Engineer: A tyrosine on one of the target's helices sits among an arginine, a leucine and a phenylalanine from our starting design, a helical minibinder of 69 residues. The target is a putative pre-16S rRNA nuclease from Gammaproteobacteria.

Target sequence: MSDIKKYNRFLAFDYGEKRTGVATGNLTMQTTQALTVLSCHNDQPNWLDIESIINEWQVEAFVVGLPLNMDGSEQEITIKAKKFGNRLHGRFGLPLFFHDERLSSVEVKEYLFELGGYKKVCQDIDAYAAELILKSFFAENLY

Starting binder: QSELERVIDEIVRRLERQGTKRAKRGIKLFRRLLRRAKEGSPQSRELALFIAKLFLEYLKELEAEEANQ

Structure prediction before any mutation:
Amino acid sequence: MSDIKKYNRFLAFDYGEKRTGVATGNLTMQTTQALTVLSCHNDQPNWLDIESIINEWQVEAFVVGLPLNMDGSEQEITIKAKKFGNRLHGRFGLPLFFHDERLSSVEVKEYLFELGGYKKVCQDIDAYAAELILKSFFAENLY
Amino acid sequence: QSELERVIDEIVRRLERQGTKRAKRGIKLFRRLLRRAKEGSPQSRELALFIAKLFLEYLKELEAEEANQ
Repeated sequence: MSDIKKYNRFLAFDYGEKRTGVATGNLTMQTTQALTVLSCHNDQPNWLDIESIINEWQVEAFVVGLPLNMDGSEQEITIKAKKFGNRLHGRFGLPLFFHDERLSSVEVKEYLFELGGYKKVCQDIDAYAAELILKSFFAENLY
Repeated sequence: QSELERVIDEIVRRLERQGTKRAKRGIKLFRRLLRRAKEGSPQSRELALFIAKLFLEYLKELEAEEANQ
């Protein structure tokens, strides 16, 4: 990958088939912020919504979490996350970085759906997870 | 005892009182979440704590709704 430190304003994604968490951050300032959750159609968020966020926050680069198993192996959603990231890069021409993510919230979200399917609770988890992906990415690329 | 452990213990206590098959699955789930968070990065523990706090708040809301039935 190229020199990550030449970019400051990042947009991070916690990809999911139905919902994708979004966070912004600034590497130089070491700040991160959960931003929103985007609904997905056909496994993809609305690209116009992403374009609006890019313009509003003047995003320079993307980080996409790779939802790996605890042992580091890939799973079906990992493949979809990679595909999503590649589409981000292809559509917007901004640098793309993947970040290893192994603590899965899927089981908790599935259990929450069994209890009543409350979207608000799951959206809070998704947005914050995106922020933690970016926070972890920044921590690994400091020195 | 860490805050994450305290919150998960409270979740487990509340689910134990329910005694249902679904509640028993929840107990196993949150114990697994705690174990994975302890093995993970600081960010993993932050996510686990956030999840646990949100779930506990939701569980209290469900209990209040059932009491008002």

How do they fit together?

Analyst: Every structure and binding effect here is computed, and none is measured. That tyrosine is the target's Tyr111. The binder's second and third helices cover it and a hydrophobic surface that includes Leu103, Val108, Leu115 and Leu132, with salt bridges to the target's Glu107, Glu114 and Lys135. Each mutant is compared with the incumbent, the best design so far, which for now is the starting binder.

Engineer: Binder Arg22, in the second helix, lies against the target's Tyr111 and Leu115 and has a backbone hydrogen bond to that tyrosine. Say whether Arg22 to Pro raises predicted binding.

Analyst: It doesn't; it lowers it. The mutant has no reliable placement on the target, so its contacts are unknown. Proline probably strains the helix while giving up arginine's long packing surface.

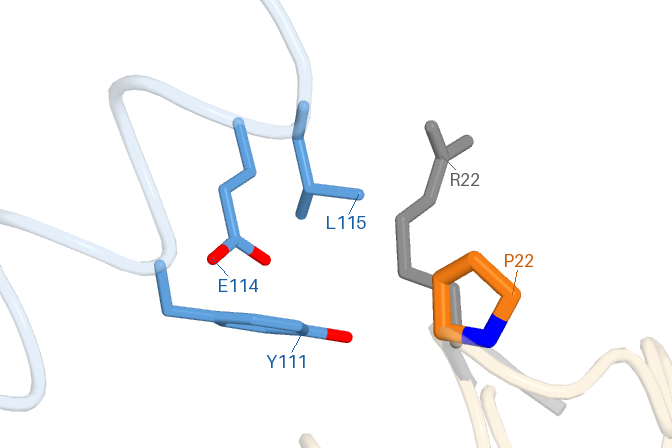
Arg22 to Pro, with the old side chain gray, the new one orange, and target residues Tyr111, Glu114 and Leu115 blue. Throughout, dashed lines are the polar contacts of just the one model drawn; a bond that most other predictions lack is treated as absent in the text.

Engineer: In the third helix, binder Glu46 touches the target's Leu132 and forms a salt bridge with Lys135. Up, down, or flat after Glu46 to Ile?

Analyst: Predicted binding is far down, and the bound arrangement becomes uncertain. Isoleucine could in principle pack against a leucine, but it cannot pair with a lysine, which suggests the charge matters here.

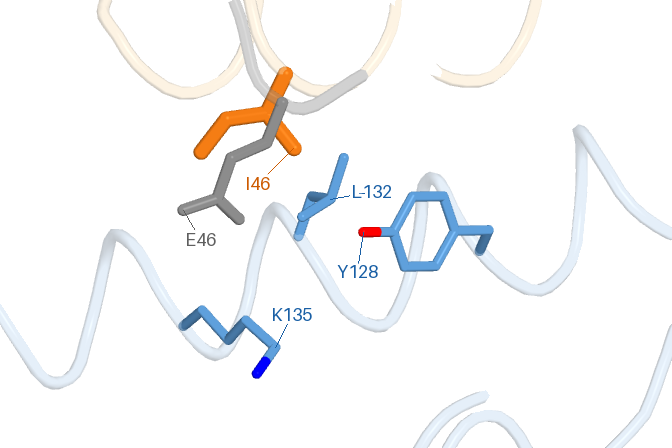
Glu46 to Ile, with the target's Tyr128, Leu132 and Lys135.

Engineer: Next door, binder Leu47 nestles among the target's Leu103, Ala129 and Leu132. Does the Leu47 to Ile mutant show enhanced affinity over the incumbent?

Analyst: No, predicted affinity is greatly diminished, and no dependable pose emerges. The two side chains are the same size, so shape is the likely problem: isoleucine branches closer to the backbone and may fit this patch poorly.

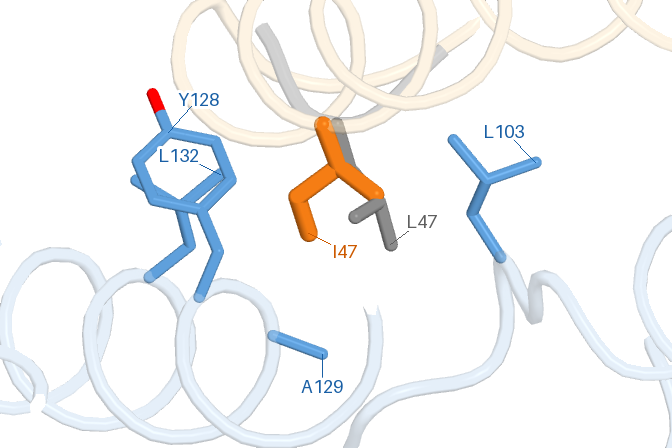
Leu47 to Ile, with the target's Leu103, Tyr128, Ala129 and Leu132.

Engineer: Binder Arg25, in the second helix, makes a salt bridge with the target's Glu114. Does Arg25 to Glu raise binding?

Analyst: It doesn't; computed binding falls. The glutamate finds no lasting partner, and binder Leu62 also loses its contact with the target's Leu115. Placing an acid opposite an acid plausibly turns attraction into repulsion.

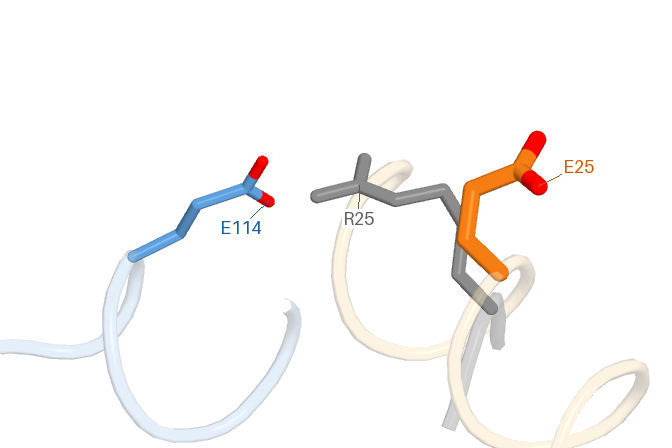
Arg25 to Glu, with the target's Glu114.

Engineer: Binder Gln43, early in the third helix, rests on the target's Ser136. Is binding up, down, or flat after Gln43 to Pro?

Analyst: Down, in the prediction. Proline still meets Ser136, but farther along the helix, binder Tyr58 parts from the target's Leu112, and binder Leu62 from Leu115. Proline may alter how the whole helix lies.

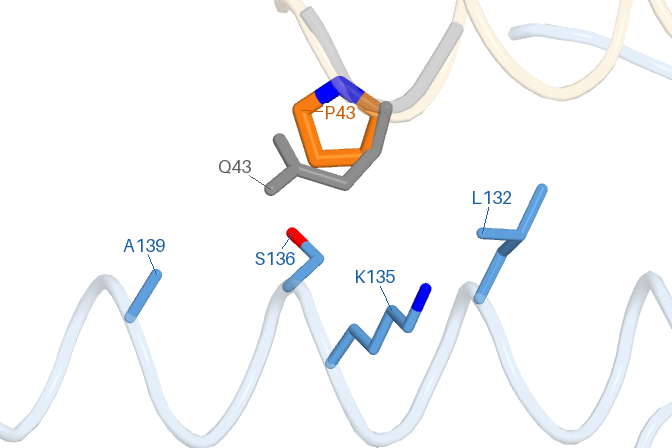
Gln43 to Pro, with the target's Leu132, Lys135, Ser136 and Ala139.

Engineer: Binder Ala48, also in the third helix, only grazes the target's Leu103. Does Ala48 to Glu enhance affinity?

Analyst: No, modelled affinity is diminished, and the binder's position is unresolved. My inference is that a larger, charged side chain is hard to accommodate beside a hydrophobic patch.

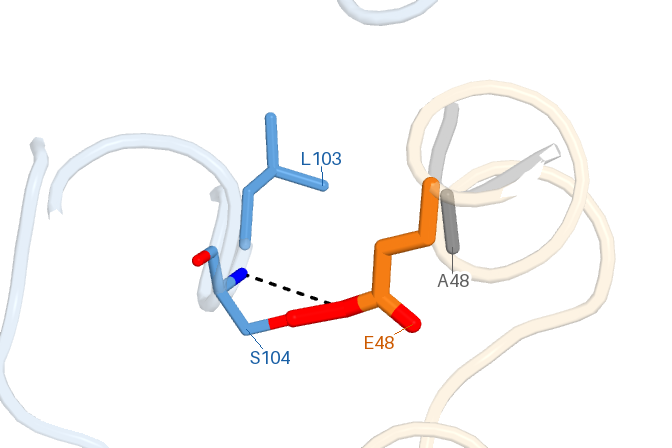
Ala48 to Glu, with the target's Leu103 and Ser104.

Engineer: Back to binder Leu47, with its target partners Leu103, Ala129 and Leu132. Say whether Leu47 to Tyr raises binding.

Analyst: It doesn't; it lowers predicted binding. Tyrosine keeps both leucines but loses Ala129. Together with the isoleucine result, this suggests that leucine's particular shape suits the spot better than either early branching or a large ring.

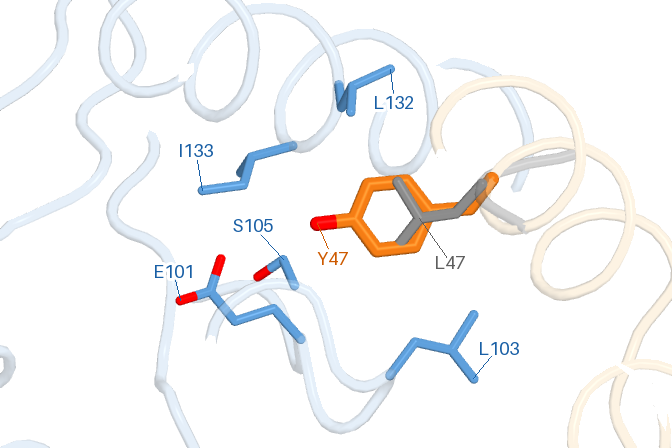
Leu47 to Tyr, with the old binder laid onto the new pose, near the target's Leu103, Leu132 and Ile133.

Engineer: Binder Phe55, in the third helix, sits against the target's Tyr111, Leu112 and Leu115. Up, down, or flat after Phe55 to Glu?

Analyst: Computed binding is sharply down, with no trustworthy pose to inspect. The mutation removes a ring from a hydrophobic cluster, and burying a charge in its place is probably costly.

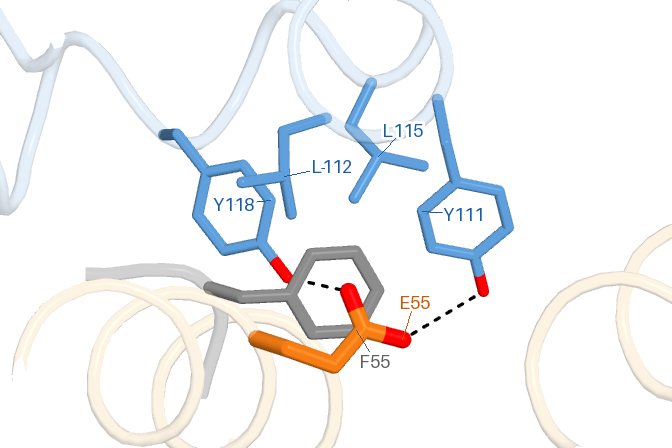
Phe55 to Glu, with the target's Tyr111, Leu112, Leu115 and Tyr118.

Engineer: Binder Leu33, in the second helix, contacts the target's Leu103. Does the Leu33 to Phe mutant show enhanced affinity over the incumbent, still our starting design?

Analyst: Yes, predicted affinity is greatly enhanced. The ring keeps Leu103 and reaches the target's Val108, and binder Phe30 now settles against Val108 too. The larger side chain seems to fill space that leucine leaves open. This mutant becomes the incumbent, so Phe33 carries forward.

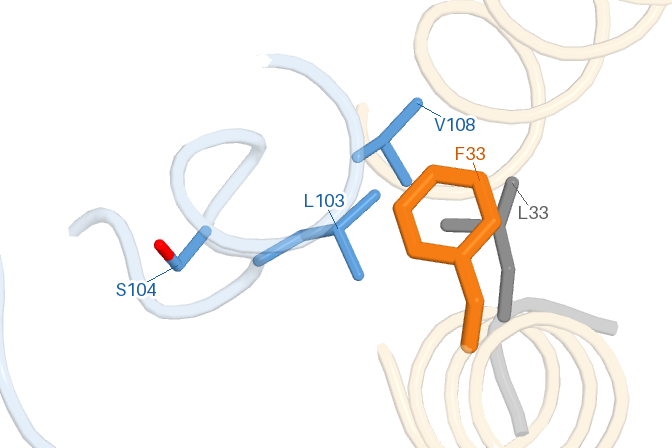
Leu33 to Phe, with the target's Leu103, Ser104 and Val108.

Engineer: Binder Ala23, in the second helix, just brushes the target's Tyr111. Tell me whether Ala23 to Ile raises binding.

Analyst: It doesn't; expected binding drops steeply. The mutant cannot be placed with any certainty, so the cause is a guess: there may be too little room near the tyrosine for a bulky, branched side chain.

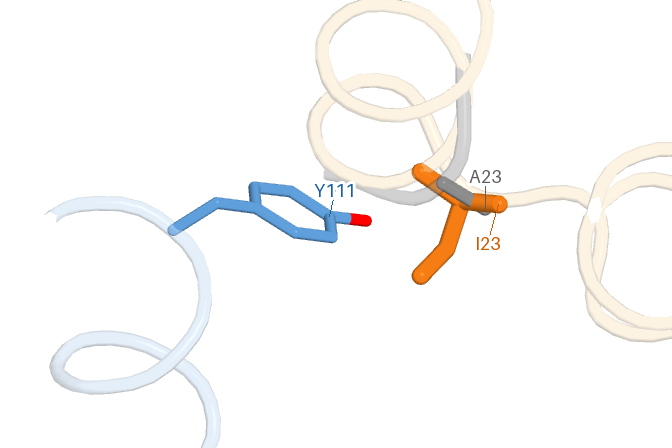
Ala23 to Ile, with the mutant laid onto the earlier design's pose, near the target's Tyr111.

Engineer: Binder Phe33 now spans the target's Leu103 and Val108. Which way does binding go after Phe33 to Val: up, down, or flat?

Analyst: Far down, as modelled. Valine loses Leu103 and hardly reaches Val108, and binder Phe30 loses Val108 as well. Binder Ile51 picks up the target's Ser105, apparently without compensating. Phenylalanine beats both leucine and valine here, consistent with a need for reach and bulk.

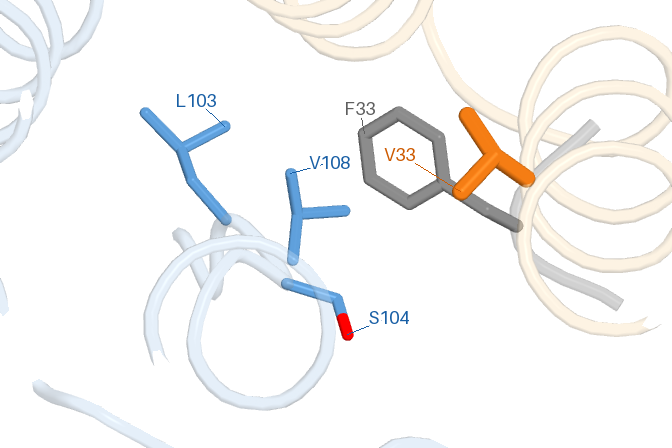
Phe33 to Val, with the target's Leu103, Ser104 and Val108.

Engineer: Binder Gln43 still rests on the target's Ser136. With Phe33 in place, does Gln43 to Pro enhance affinity?

Analyst: No, predicted affinity is much diminished, and this time the pose is in doubt. Proline loses in both backgrounds, perhaps because its rigid backbone unsettles the beginning of the third helix.

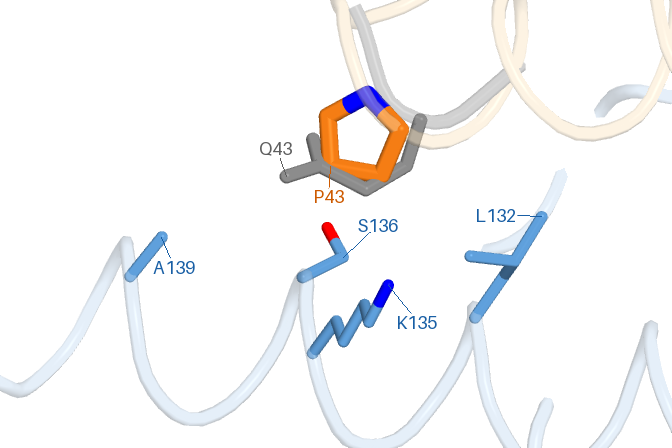
Gln43 to Pro, with the target's Leu132, Lys135, Ser136 and Ala139.

Engineer: Binder Leu15, in the first helix, has only a glancing contact with the target's Tyr111. Say whether Leu15 to Met raises binding.

Analyst: It doesn't; it lowers computed binding. Yet methionine makes fuller contact with Tyr111, so the contacts don't explain the loss. Touching the target more is no guarantee of a better design.

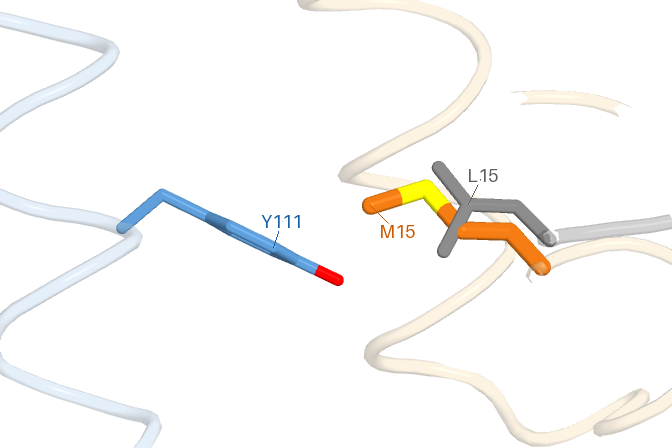
Leu15 to Met, with the target's Tyr111.

Engineer: In the incumbent's third helix, Tyr58 lies against the target's Leu112, Leu115 and Gly117, and hydrogen bonds to the backbone of Leu115, Gly116 and Gly117. Up, down, or flat after Tyr58 to Asn?

Analyst: Predicted binding is down. Asparagine gives up those contacts and meets the target's Tyr118 instead. A short polar side chain probably offers too little hydrophobic surface in exchange.

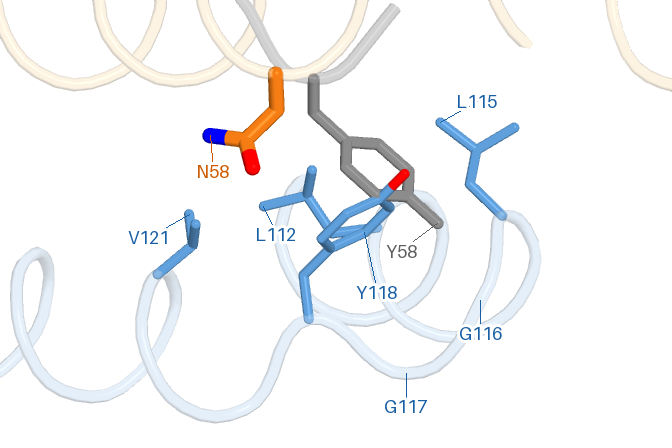
Tyr58 to Asn, with the target's Leu112, Leu115, Gly116, Gly117, Tyr118 and Val121.

Engineer: A turn earlier, binder Leu54 leans on the target's Val121. Does the Leu54 to Ala mutant show enhanced affinity?

Analyst: No, predicted affinity is comparable. Alanine scarcely reaches Val121, so the leucine's contact seems to contribute little in this design. The incumbent stays, with Leu54.

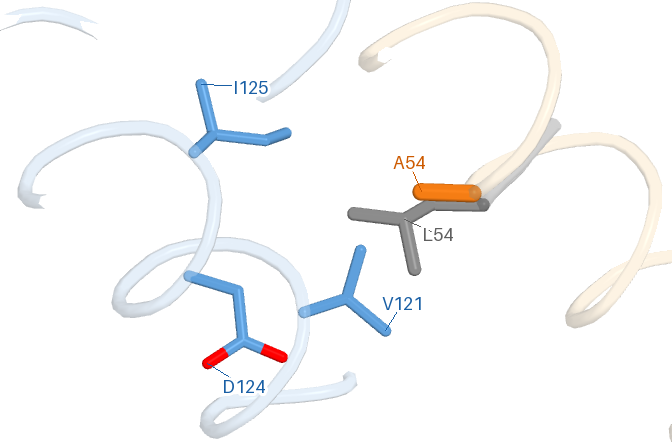
Leu54 to Ala, with the target's Val121, Asp124 and Ile125.

Engineer: Return to binder Tyr58, with its packing against the target's Leu112, Leu115 and Gly117 and its hydrogen bonds to the backbone there. Does Tyr58 to Ile raise binding?

Analyst: It does, by a large predicted margin. Isoleucine trades all those contacts for packing against the target's Tyr118 and Val121. Asparagine also reaches Tyr118 and loses, so the gain likely comes from a nonpolar side chain that engages Val121 as well. This mutant is the new incumbent, carrying Phe33 and Ile58.

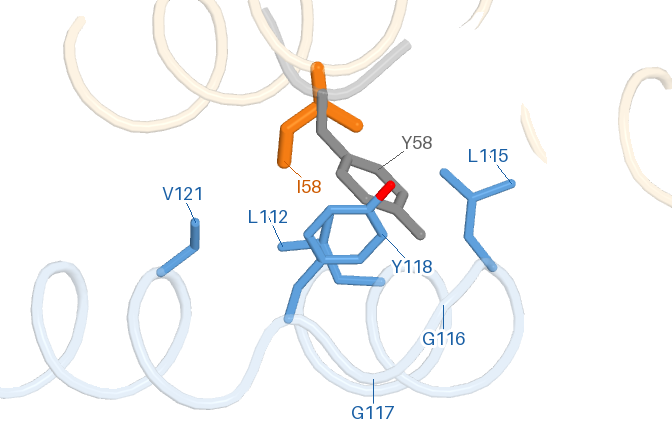
Tyr58 to Ile, with the target's Leu112, Leu115, Gly116, Gly117, Tyr118 and Val121.

Engineer: Binder Leu62, late in the third helix, now only skims the target's Tyr118. Up, down, or flat after Leu62 to Ile?

Analyst: Computed binding is far down. Isoleucine skims Tyr118 just as leucine does, so the contacts offer no explanation. Leu62 stays.

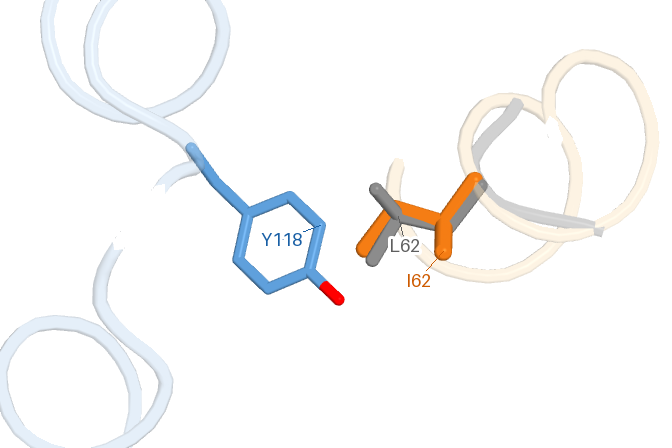
Leu62 to Ile, with the old binder laid onto the new pose, near the target's Tyr118.

Engineer: Which design comes out best overall?

Analyst: The one combining Leu33 to Phe with Tyr58 to Ile. It is predicted to bind far better than the starting design, and its interface is modelled with confidence.

Final binder: QSELERVIDEIVRRLERQGTKRAKRGIKLFRRFLRRAKEGSPQSRELALFIAKLFLEILKELEAEEANQ

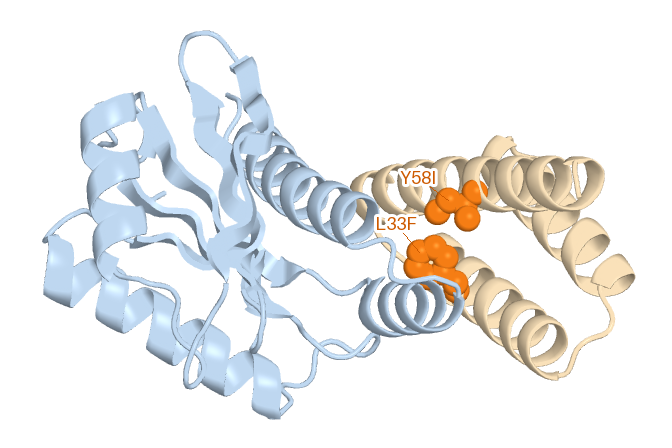
The final complex, with the target pale blue, the binder pale orange, and the changed side chains, Phe33 and Ile58, as orange spheres.

Engineer: So what does this target want from a binder?

Analyst: The predictions favor closely fitted hydrophobic side chains on the second and third helices. That means a large ring at binder position 33 over the target's Leu103 and Val108, and leucine at 47 against Leu103, Ala129 and Leu132. It also means phenylalanine at 55 against Tyr111, Leu112 and Leu115, and isoleucine at 58 against Tyr118 and Val121, even at the cost of hydrogen bonds. Binder position 54 looks more forgiving, though that is seen only alongside Tyr58.

Around that core, they favor keeping binder Arg22 on the target's Tyr111 and matching its charges, with binder Arg25 opposite Glu114 and binder Glu46 opposite Lys135. Binder Arg32 and Arg36 pair with the target's Glu107, and binder Leu29, Phe30, Phe50 and Ile51 add packing, but no mutant tests their worth.

On the binder, the predictions argue against proline at 22 or 43, glutamate at 25, 48 or 55, a small side chain at 33, tyrosine at 47, asparagine at 58 and methionine at 15. Hydrophobicity alone is no guide: isoleucine, so favorable at 58, is heavily penalized at 23, 46, 47 and 62.